Engineer: The target is a cupin from Actinomycetota, possibly one domain of a larger protein, and the starting design is a 71-residue minibinder.

Target: MTITSAEGTEAIHKAADDLPWAEMGGGNKLRLLQVNEREGLWIIENIFMAGFAVQQHRHTGPVWGYTVSGAWKYKEYDYVNRAGSFLYEPAGSIHTLTCIEDNTQVWFHMYGCNLNLDDSGNITSVSDGAGTLQAYLAMCEAQGLGVPNVIIN

Starting binder: SRARRRRARALARLILFLIIRRMDLTIVNPEGLEDDGDRFEVDLVSPEGRPYRFRYSSDDDDNVELLFVRL

Predicted complex (target, then binder):
Amino acid sequence: MTITSAEGTEAIHKAADDLPWAEMGGGNKLRLLQVNEREGLWIIENIFMAGFAVQQHRHTGPVWGYTVSGAWKYKEYDYVNRAGSFLYEPAGSIHTLTCIEDNTQVWFHMYGCNLNLDDSGNITSVSDGAGTLQAYLAMCEAQGLGVPNVIIN
Amino acid sequence: SRARRRRARALARLILFLIIRRMDLTIVNPEGLEDDGDRFEVDLVSPEGRPYRFRYSSDDDDNVELLFVRL
């Protein structure tokens, strides 16, 4: 007798090939590991090239970051994230990502969304797990990578 | 290079149309796609009226940004 995933208690495993790296341009890449829209959860992994930057934004929920390789930082803080670095950003934090080294690889575990800000601090747009899922699926299709096996719950 | 940027722009347009198809979006400002320059930006709306934005840009160092967000 097999305990089914209908109750949501079984571990789910994804092999490296189940989640391809989609090109975002300039060598920057994205893969989406998990989305739970009801809970606002999204877990992504990025490969960044030196000079890559993300518009200033406020996180509505907490963020955990794990640096696999390379070097990147938030403009607002003096520390640099390198291989083995663990990063926790509380809900409400504001930051601007800047990548320092080519092929910097980072995991981000996030709840909520990114409220993108203009120079006056006004919210101009929202980045979230649902939109990222649709973009990732579109990139994979456009690039011939097939349908990625993202954990969706 | 100019050739690399042209290829990246073409890929960005393809990705945009795939997103439109997947989400049944309507482009609000189709003239935003006419320019061959280093960037384009279009606003879109879902059948339920939810607004979105797609942006592609590149800089002089061939750094490329592709963004799809909810407004």

Where is the site?

Analyst: It spans a helical stretch of the target from G131 to Q143, the strand and loop from T124 to D128, and a patch around M24 and G25. The binder's first helix lies against the helical stretch, and its third strand meets the other two regions. All structures and binding effects here are computed predictions, and none is measured.

Engineer: Each step makes replacements in the parent, the best binder so far, and is compared with it. What does N63P+L71R do?

Analyst: The modelled interface deteriorates sharply, leaving no reliable pose. In the parent, N63 grazes the target's A50 and L71 rests on its S125. Proline may disrupt the binder's strand, while arginine puts a charge where leucine packs.

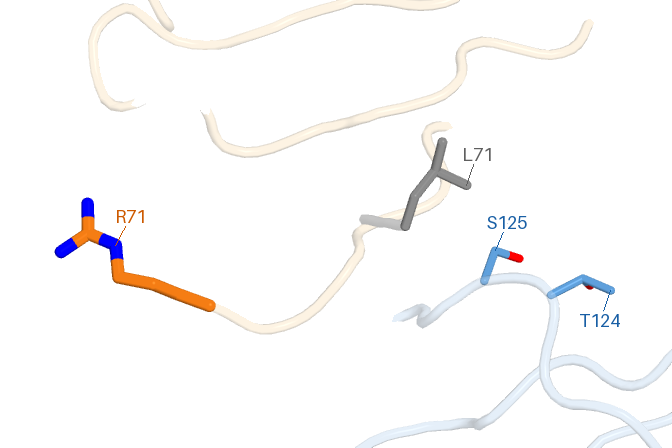
L71R overlaid on the parent's pose near target T124 and S125, with the old side chain gray, the new one orange and target residues blue. These views use one predicted model apiece and draw its polar contacts as dashes; some don't hold up in repeat predictions, and the text doesn't count them.

Engineer: And L18N+I19M+R55S+R70W?

Analyst: That is a far poorer predicted binder, with no dependable placement. Binder L18 and I19 normally cover the target's A138, and binder R55 only brushes target Q55. R70 pairs its backbone with target V126 and forms a salt bridge to D128, which tryptophan cannot do. No single replacement can be blamed.

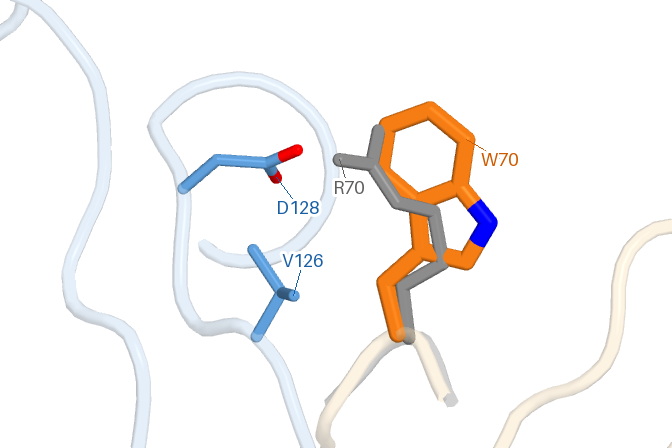
R70W beside target V126 and D128, superposed on the parent's pose.

Engineer: How does R22E+L66V fare?

Analyst: It is much inferior by the score, and its pose is uncertain. The parent's R22 lies against target L137, and its L66 just reaches target M24. Reversing the charge near the target's acidic E141 could cause repulsion, and valine shortens an already marginal reach.

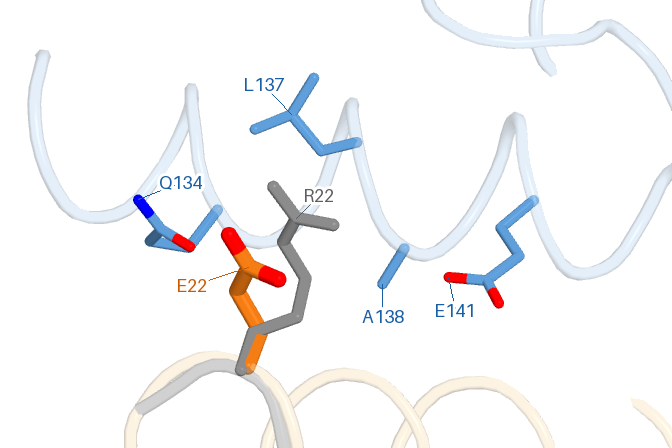
R22E in the parent's pose, with target Q134, L137, A138 and E141.

Engineer: What about L18M+I19Y?

Analyst: The pair is computed to be strongly unfavorable, without a settled pose. Binder L18 sits across target A138, E141 and A142, with I19 also on A138. Alanines let helices approach closely, so a tyrosine ring may lack room.

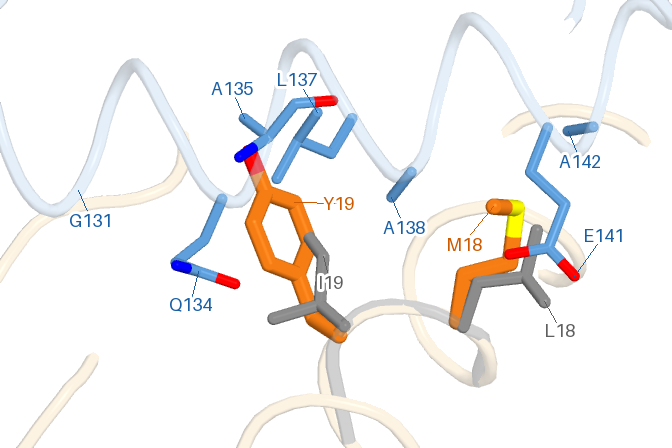
L18M+I19Y overlaid on the parent's pose, facing target A135, A138 and A142.

Engineer: What happens with V64S+F68V?

Analyst: The modelled interface deteriorates greatly, and docking becomes unreliable. The parent's V64 covers target G25, while F68 skims target G131 and A135. Both replacements remove nonpolar surface, which may matter opposite residues with so little side chain of their own.

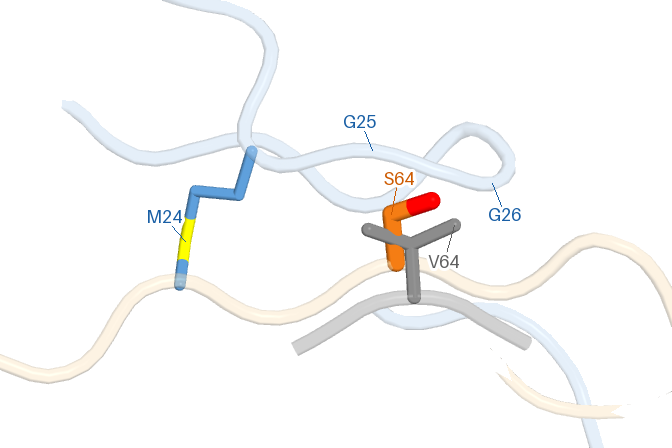
V64S near target M24, G25 and G26, shown in the parent's pose.

Engineer: Next, L18I+M23L?

Analyst: It is a much poorer predicted binder, with no trustworthy pose. Isoleucine branches closer to the backbone than binder L18, and leucine is less flexible than M23, which leans on target Q134. Shape may be involved, but the contacts do not explain so large a loss.

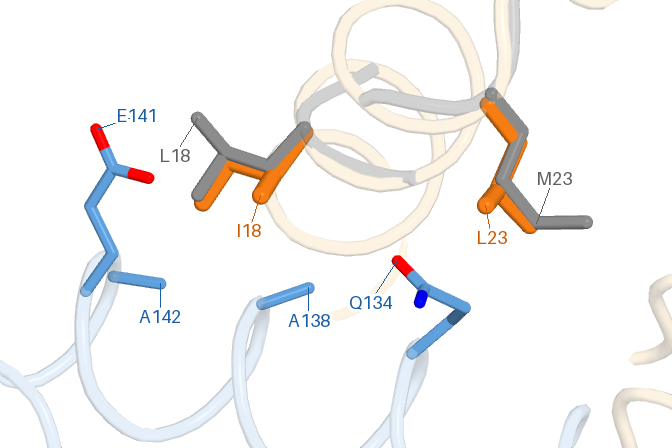
L18I+M23L superposed on the parent's pose, with target Q134, A138, E141 and A142.

Engineer: And L18W+R70Q?

Analyst: By the score it is far inferior, and its placement is unresolved. Tryptophan adds bulk opposite the target's A138 and A142. Glutamine can hydrogen-bond but lacks the charge that the parent's R70 offers target D128. Either could be responsible.

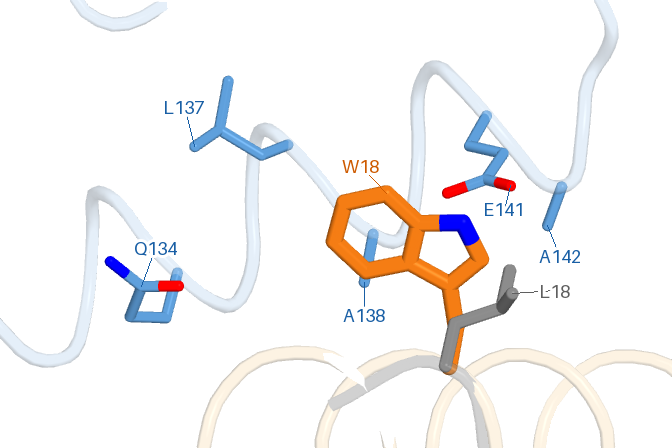
L18W against target A138, E141 and A142, in the parent's pose.

Engineer: What comes of L18K+I19W?

Analyst: This is computed to be highly unfavorable, and no convincing pose emerges. Lysine might seem suited to the target's E141, but it and the large tryptophan replace compact nonpolar residues over target A138. Crowding is a plausible cause.

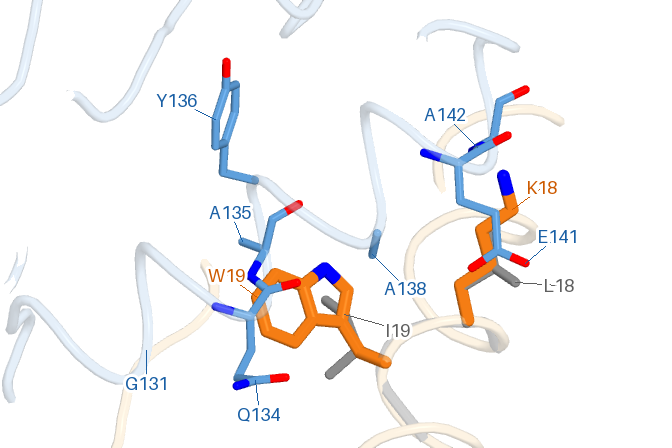
L18K+I19W overlaid on the parent's pose around target A135, A138 and E141.

Engineer: How about L14F+F68Y?

Analyst: The modelled interface is about level, so the parent stays. Binder F14 rests on target A142 as leucine does, and Y68 sits more fully on target G131 and A135 than phenylalanine. Binder L11 gains contact with target Q143, but R21 loses its salt bridge to target E141. These shifts may cancel.

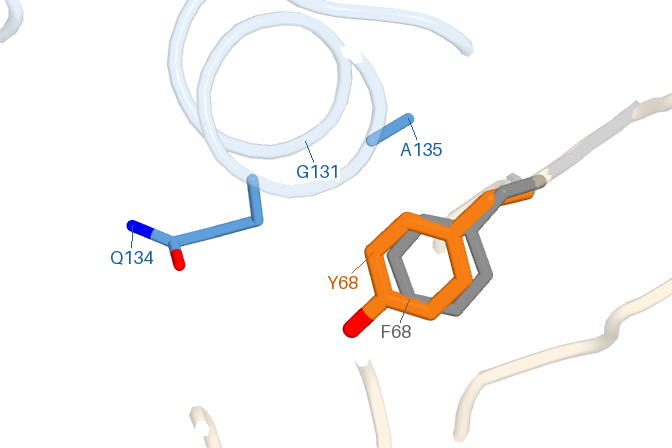
F68Y with target G131, Q134 and A135.

Engineer: What does I19R+L67V give?

Analyst: It gives a far poorer predicted binder whose pose is in doubt. The parent's L67 has no stable target contact, whereas I19 lies on target A138. Forcing a long, charged arginine against that small nonpolar residue seems the likelier problem.

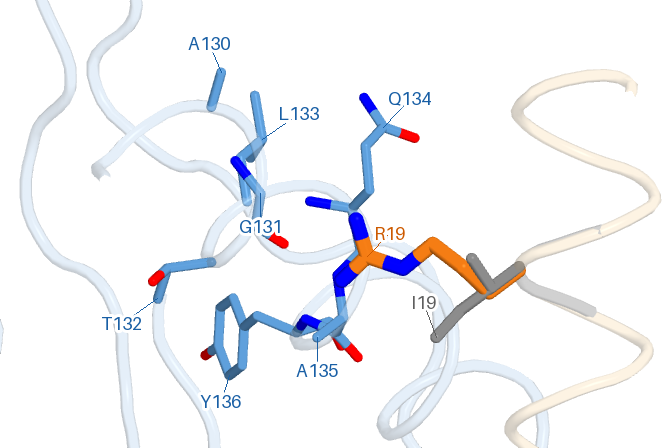
I19R in the parent's pose, beside target residues A130 to Y136.

Engineer: And I15E+V69I?

Analyst: The modelled interface deteriorates severely, with no dependable pose. In the parent, I15 meets target M139, and V69 lies on target S125 and V126. Burying glutamate against methionine would be costly, although the extra bulk at 69 could contribute.

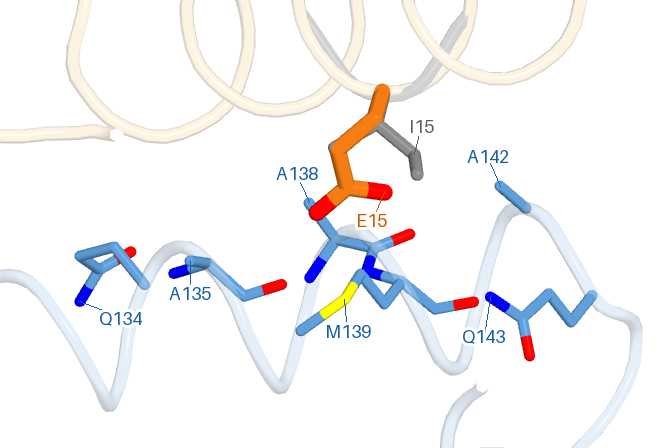
I15E superposed on the parent's pose near target A138, M139 and A142.

Engineer: What is the result of L14Y+I19F?

Analyst: It is greatly inferior by the score, and its placement is unreliable. Rings replace the binder's aliphatic contacts with target A142 and A138. Since a ring at 14 is tolerated in L14F+F68Y, suspicion falls more on position 19.

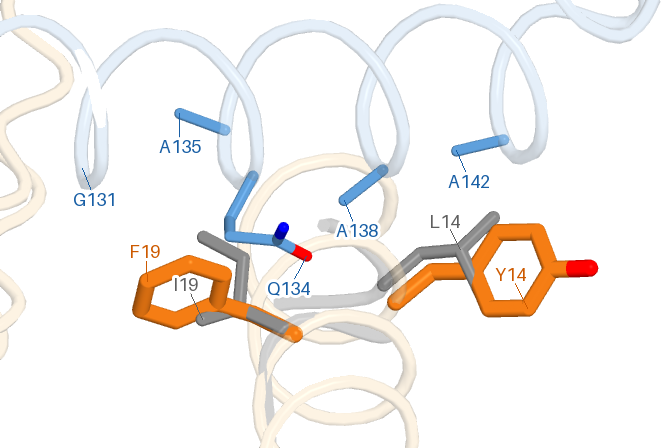
L14Y+I19F with target A135, A138 and A142.

Engineer: What about D24G+L67Q?

Analyst: The modelled interface improves greatly, and this becomes the parent. Binder Q67 hydrogen-bonds to target Q55, where leucine has no stable contact, and binder L11 picks up target Q143. Binder position 24 makes no lasting contact before or after, though glycine removes a charge and may relax its loop. The credit cannot be divided.

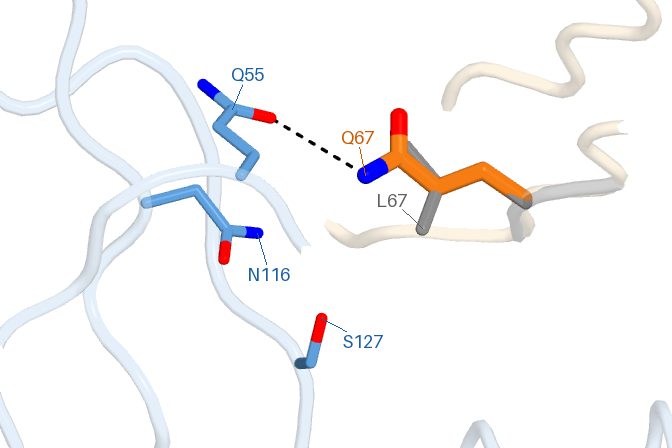
L67Q among target Q55, N116 and S127.

Engineer: How does L14R+N63H do on that parent?

Analyst: It is a better predicted binder, and both replacements are carried forward. Binder R14 keeps leucine's contact with target A142 and adds positive charge near the acidic E141, which may help. Neither residue at binder position 63 holds a target contact. Q67 loses its hydrogen bond to target Q55, so that bond appears dispensable.

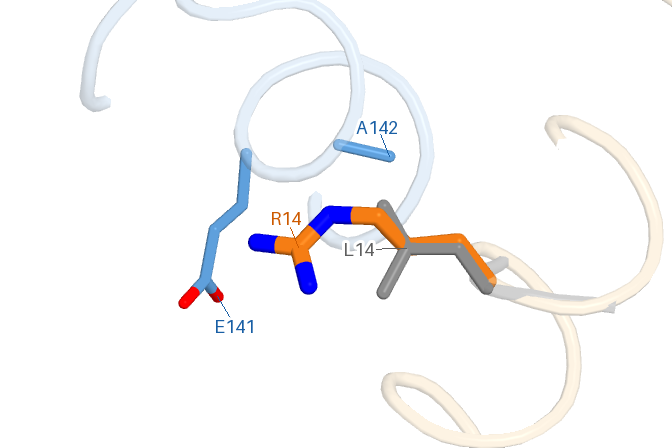
L14R next to target E141 and A142.

Engineer: And R14H+R70L?

Analyst: The pair is computed to be very unfavorable, leaving the pose undetermined. Histidine is shorter than the binder's R14 on target A142 and mostly neutral. Leucine at 70 could keep the backbone hydrogen bond to target V126, but not the salt bridge to D128.

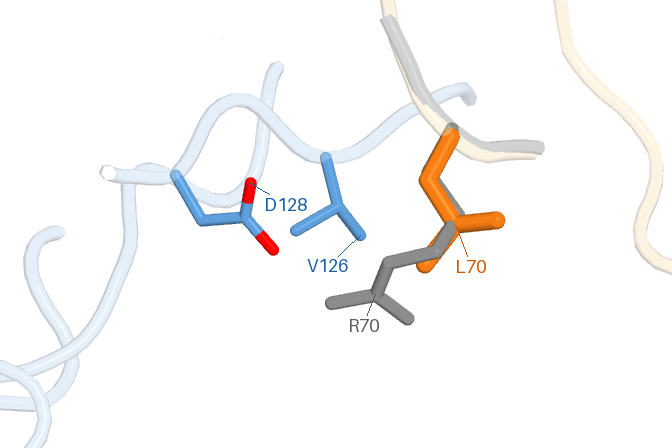
R70L overlaid on the parent's pose by target V126 and D128.

Engineer: What happens with R14H+L18R+R70F+L71H?

Analyst: The modelled interface deteriorates steeply, with no credible pose. Binder L71 only grazes target T124 and S125, so the other replacements look more consequential. They alter the contact with target A142, put a long charged residue over A138 and remove the binder's partner for D128.

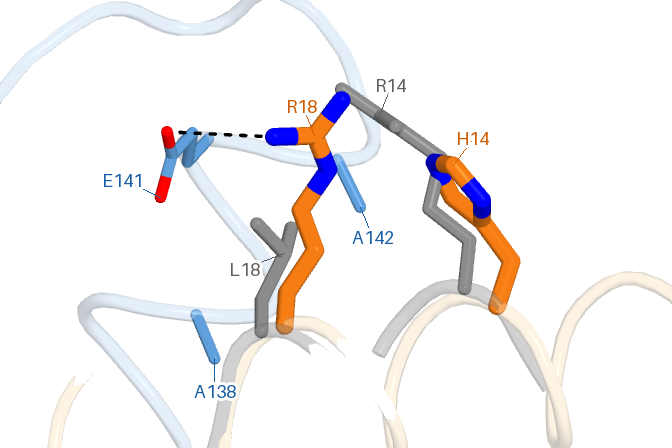
R14H+L18R facing target A138, E141 and A142.

Engineer: Next, R22A+V69T?

Analyst: It is far inferior by the score, and docking is uncertain. This parent's R22 hydrogen-bonds to target Q134 and lies across L137 and A138, which alanine probably cannot reach. Threonine keeps valine's shape but brings a hydroxyl to the packing on target S125 and V126.

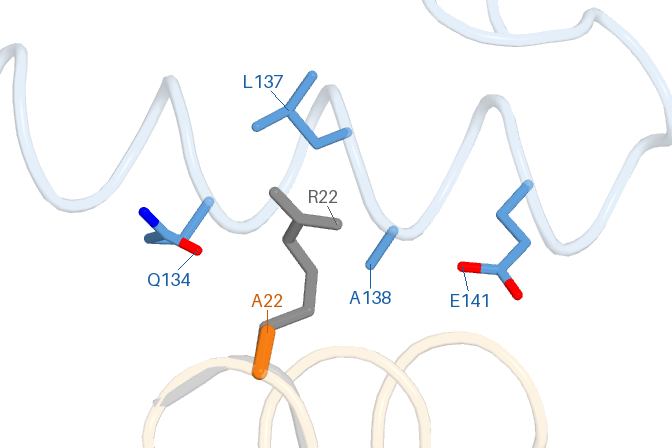
R22A in the parent's pose, with target Q134, L137, A138 and E141.

Engineer: What about L18A+I19L+G32A+L66I?

Analyst: The modelled interface improves, making this the new parent. Binder A18 keeps target A138 while giving up E141 and A142. Leucine at 19 also keeps A138, trading target A135 for Q134. Binder I66 settles onto target M24, which leucine only brushes, and A32, with no stable target contact, may steady the binder's second helix. Packing by binder L11 and R14 on target A142, and by F68 on target G131, is lost. A closer fit may outweigh those losses, but no replacement is isolated.

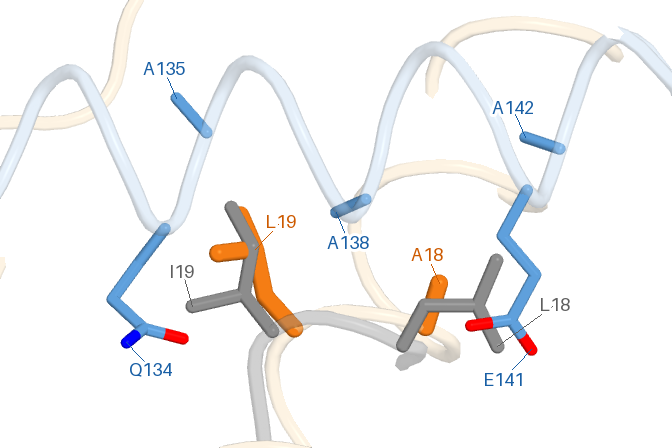
L18A+I19L with target Q134, A135, A138, E141 and A142.

Engineer: And I15E+L71S?

Analyst: That is a much poorer predicted binder, lacking a reliable pose. The parent's L71 hardly reaches target T124 and S125, while I15 rests on target M139. Both variants containing I15E fare badly, which suggests that this contact needs a nonpolar side chain.

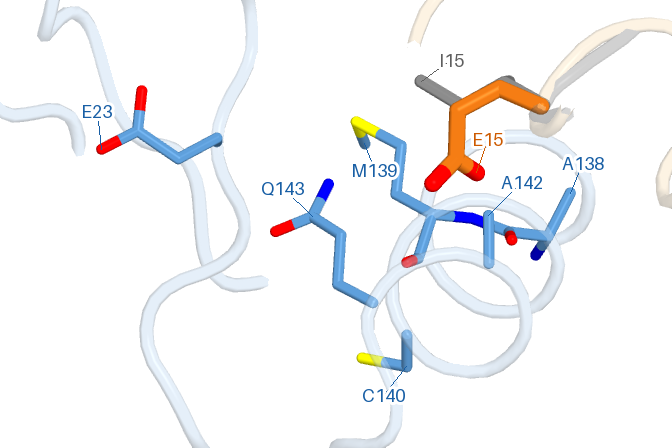
I15E superposed on the parent's pose near target M139, A142 and Q143.

Engineer: Which design is best overall?

Analyst: It is the one carrying L14R+L18A+I19L+D24G+G32A+N63H+L66I+L67Q. It is a far better predicted binder than the start, and its interface is modelled with confidence.

Final binder: SRARRRRARALARRILFALIRRMGLTIVNPEALEDDGDRFEVDLVSPEGRPYRFRYSSDDDDHVEIQFVRL

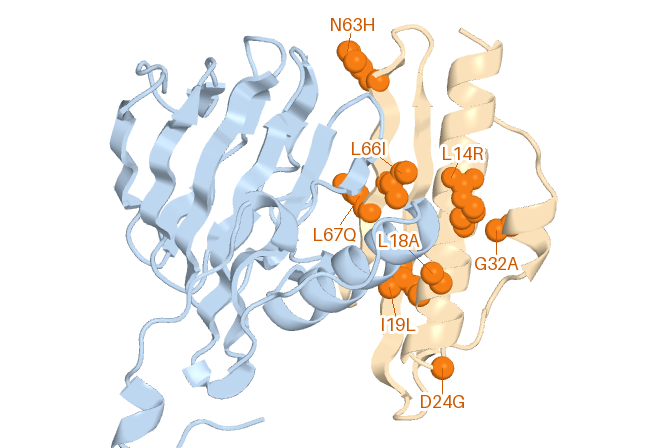
The final complex, with the target pale blue, the binder pale orange and side chains that differ from the start as orange spheres.

Engineer: What does this target want from a binder?

Analyst: The predictions favor compact nonpolar side chains against its helix: binder I15 on target M139, and binder A18 and L19 on target A138. Binder L11 and M23 extend that surface to target Q143 and Q134. Arginines suit the rim, where binder R21 and R22 form salt bridges to target E141, and binder R14 hydrogen-bonds to the backbone of target A142.

Along the binder's strand, they favor branched nonpolar residues: V64 on target G25 and G26, I66 on target M24, and V69 on target S125. Binder R70 supplies both a backbone hydrogen bond to target V126 and a salt bridge to D128. Glycine at binder position 24 and glutamine at 67 are favored as a pair.

Because every step combines replacements, the cautions are inferences. The predictions argue against glutamate at binder position 15, bulky or charged residues at 18 and 19, and giving up the arginines at 22 and 70.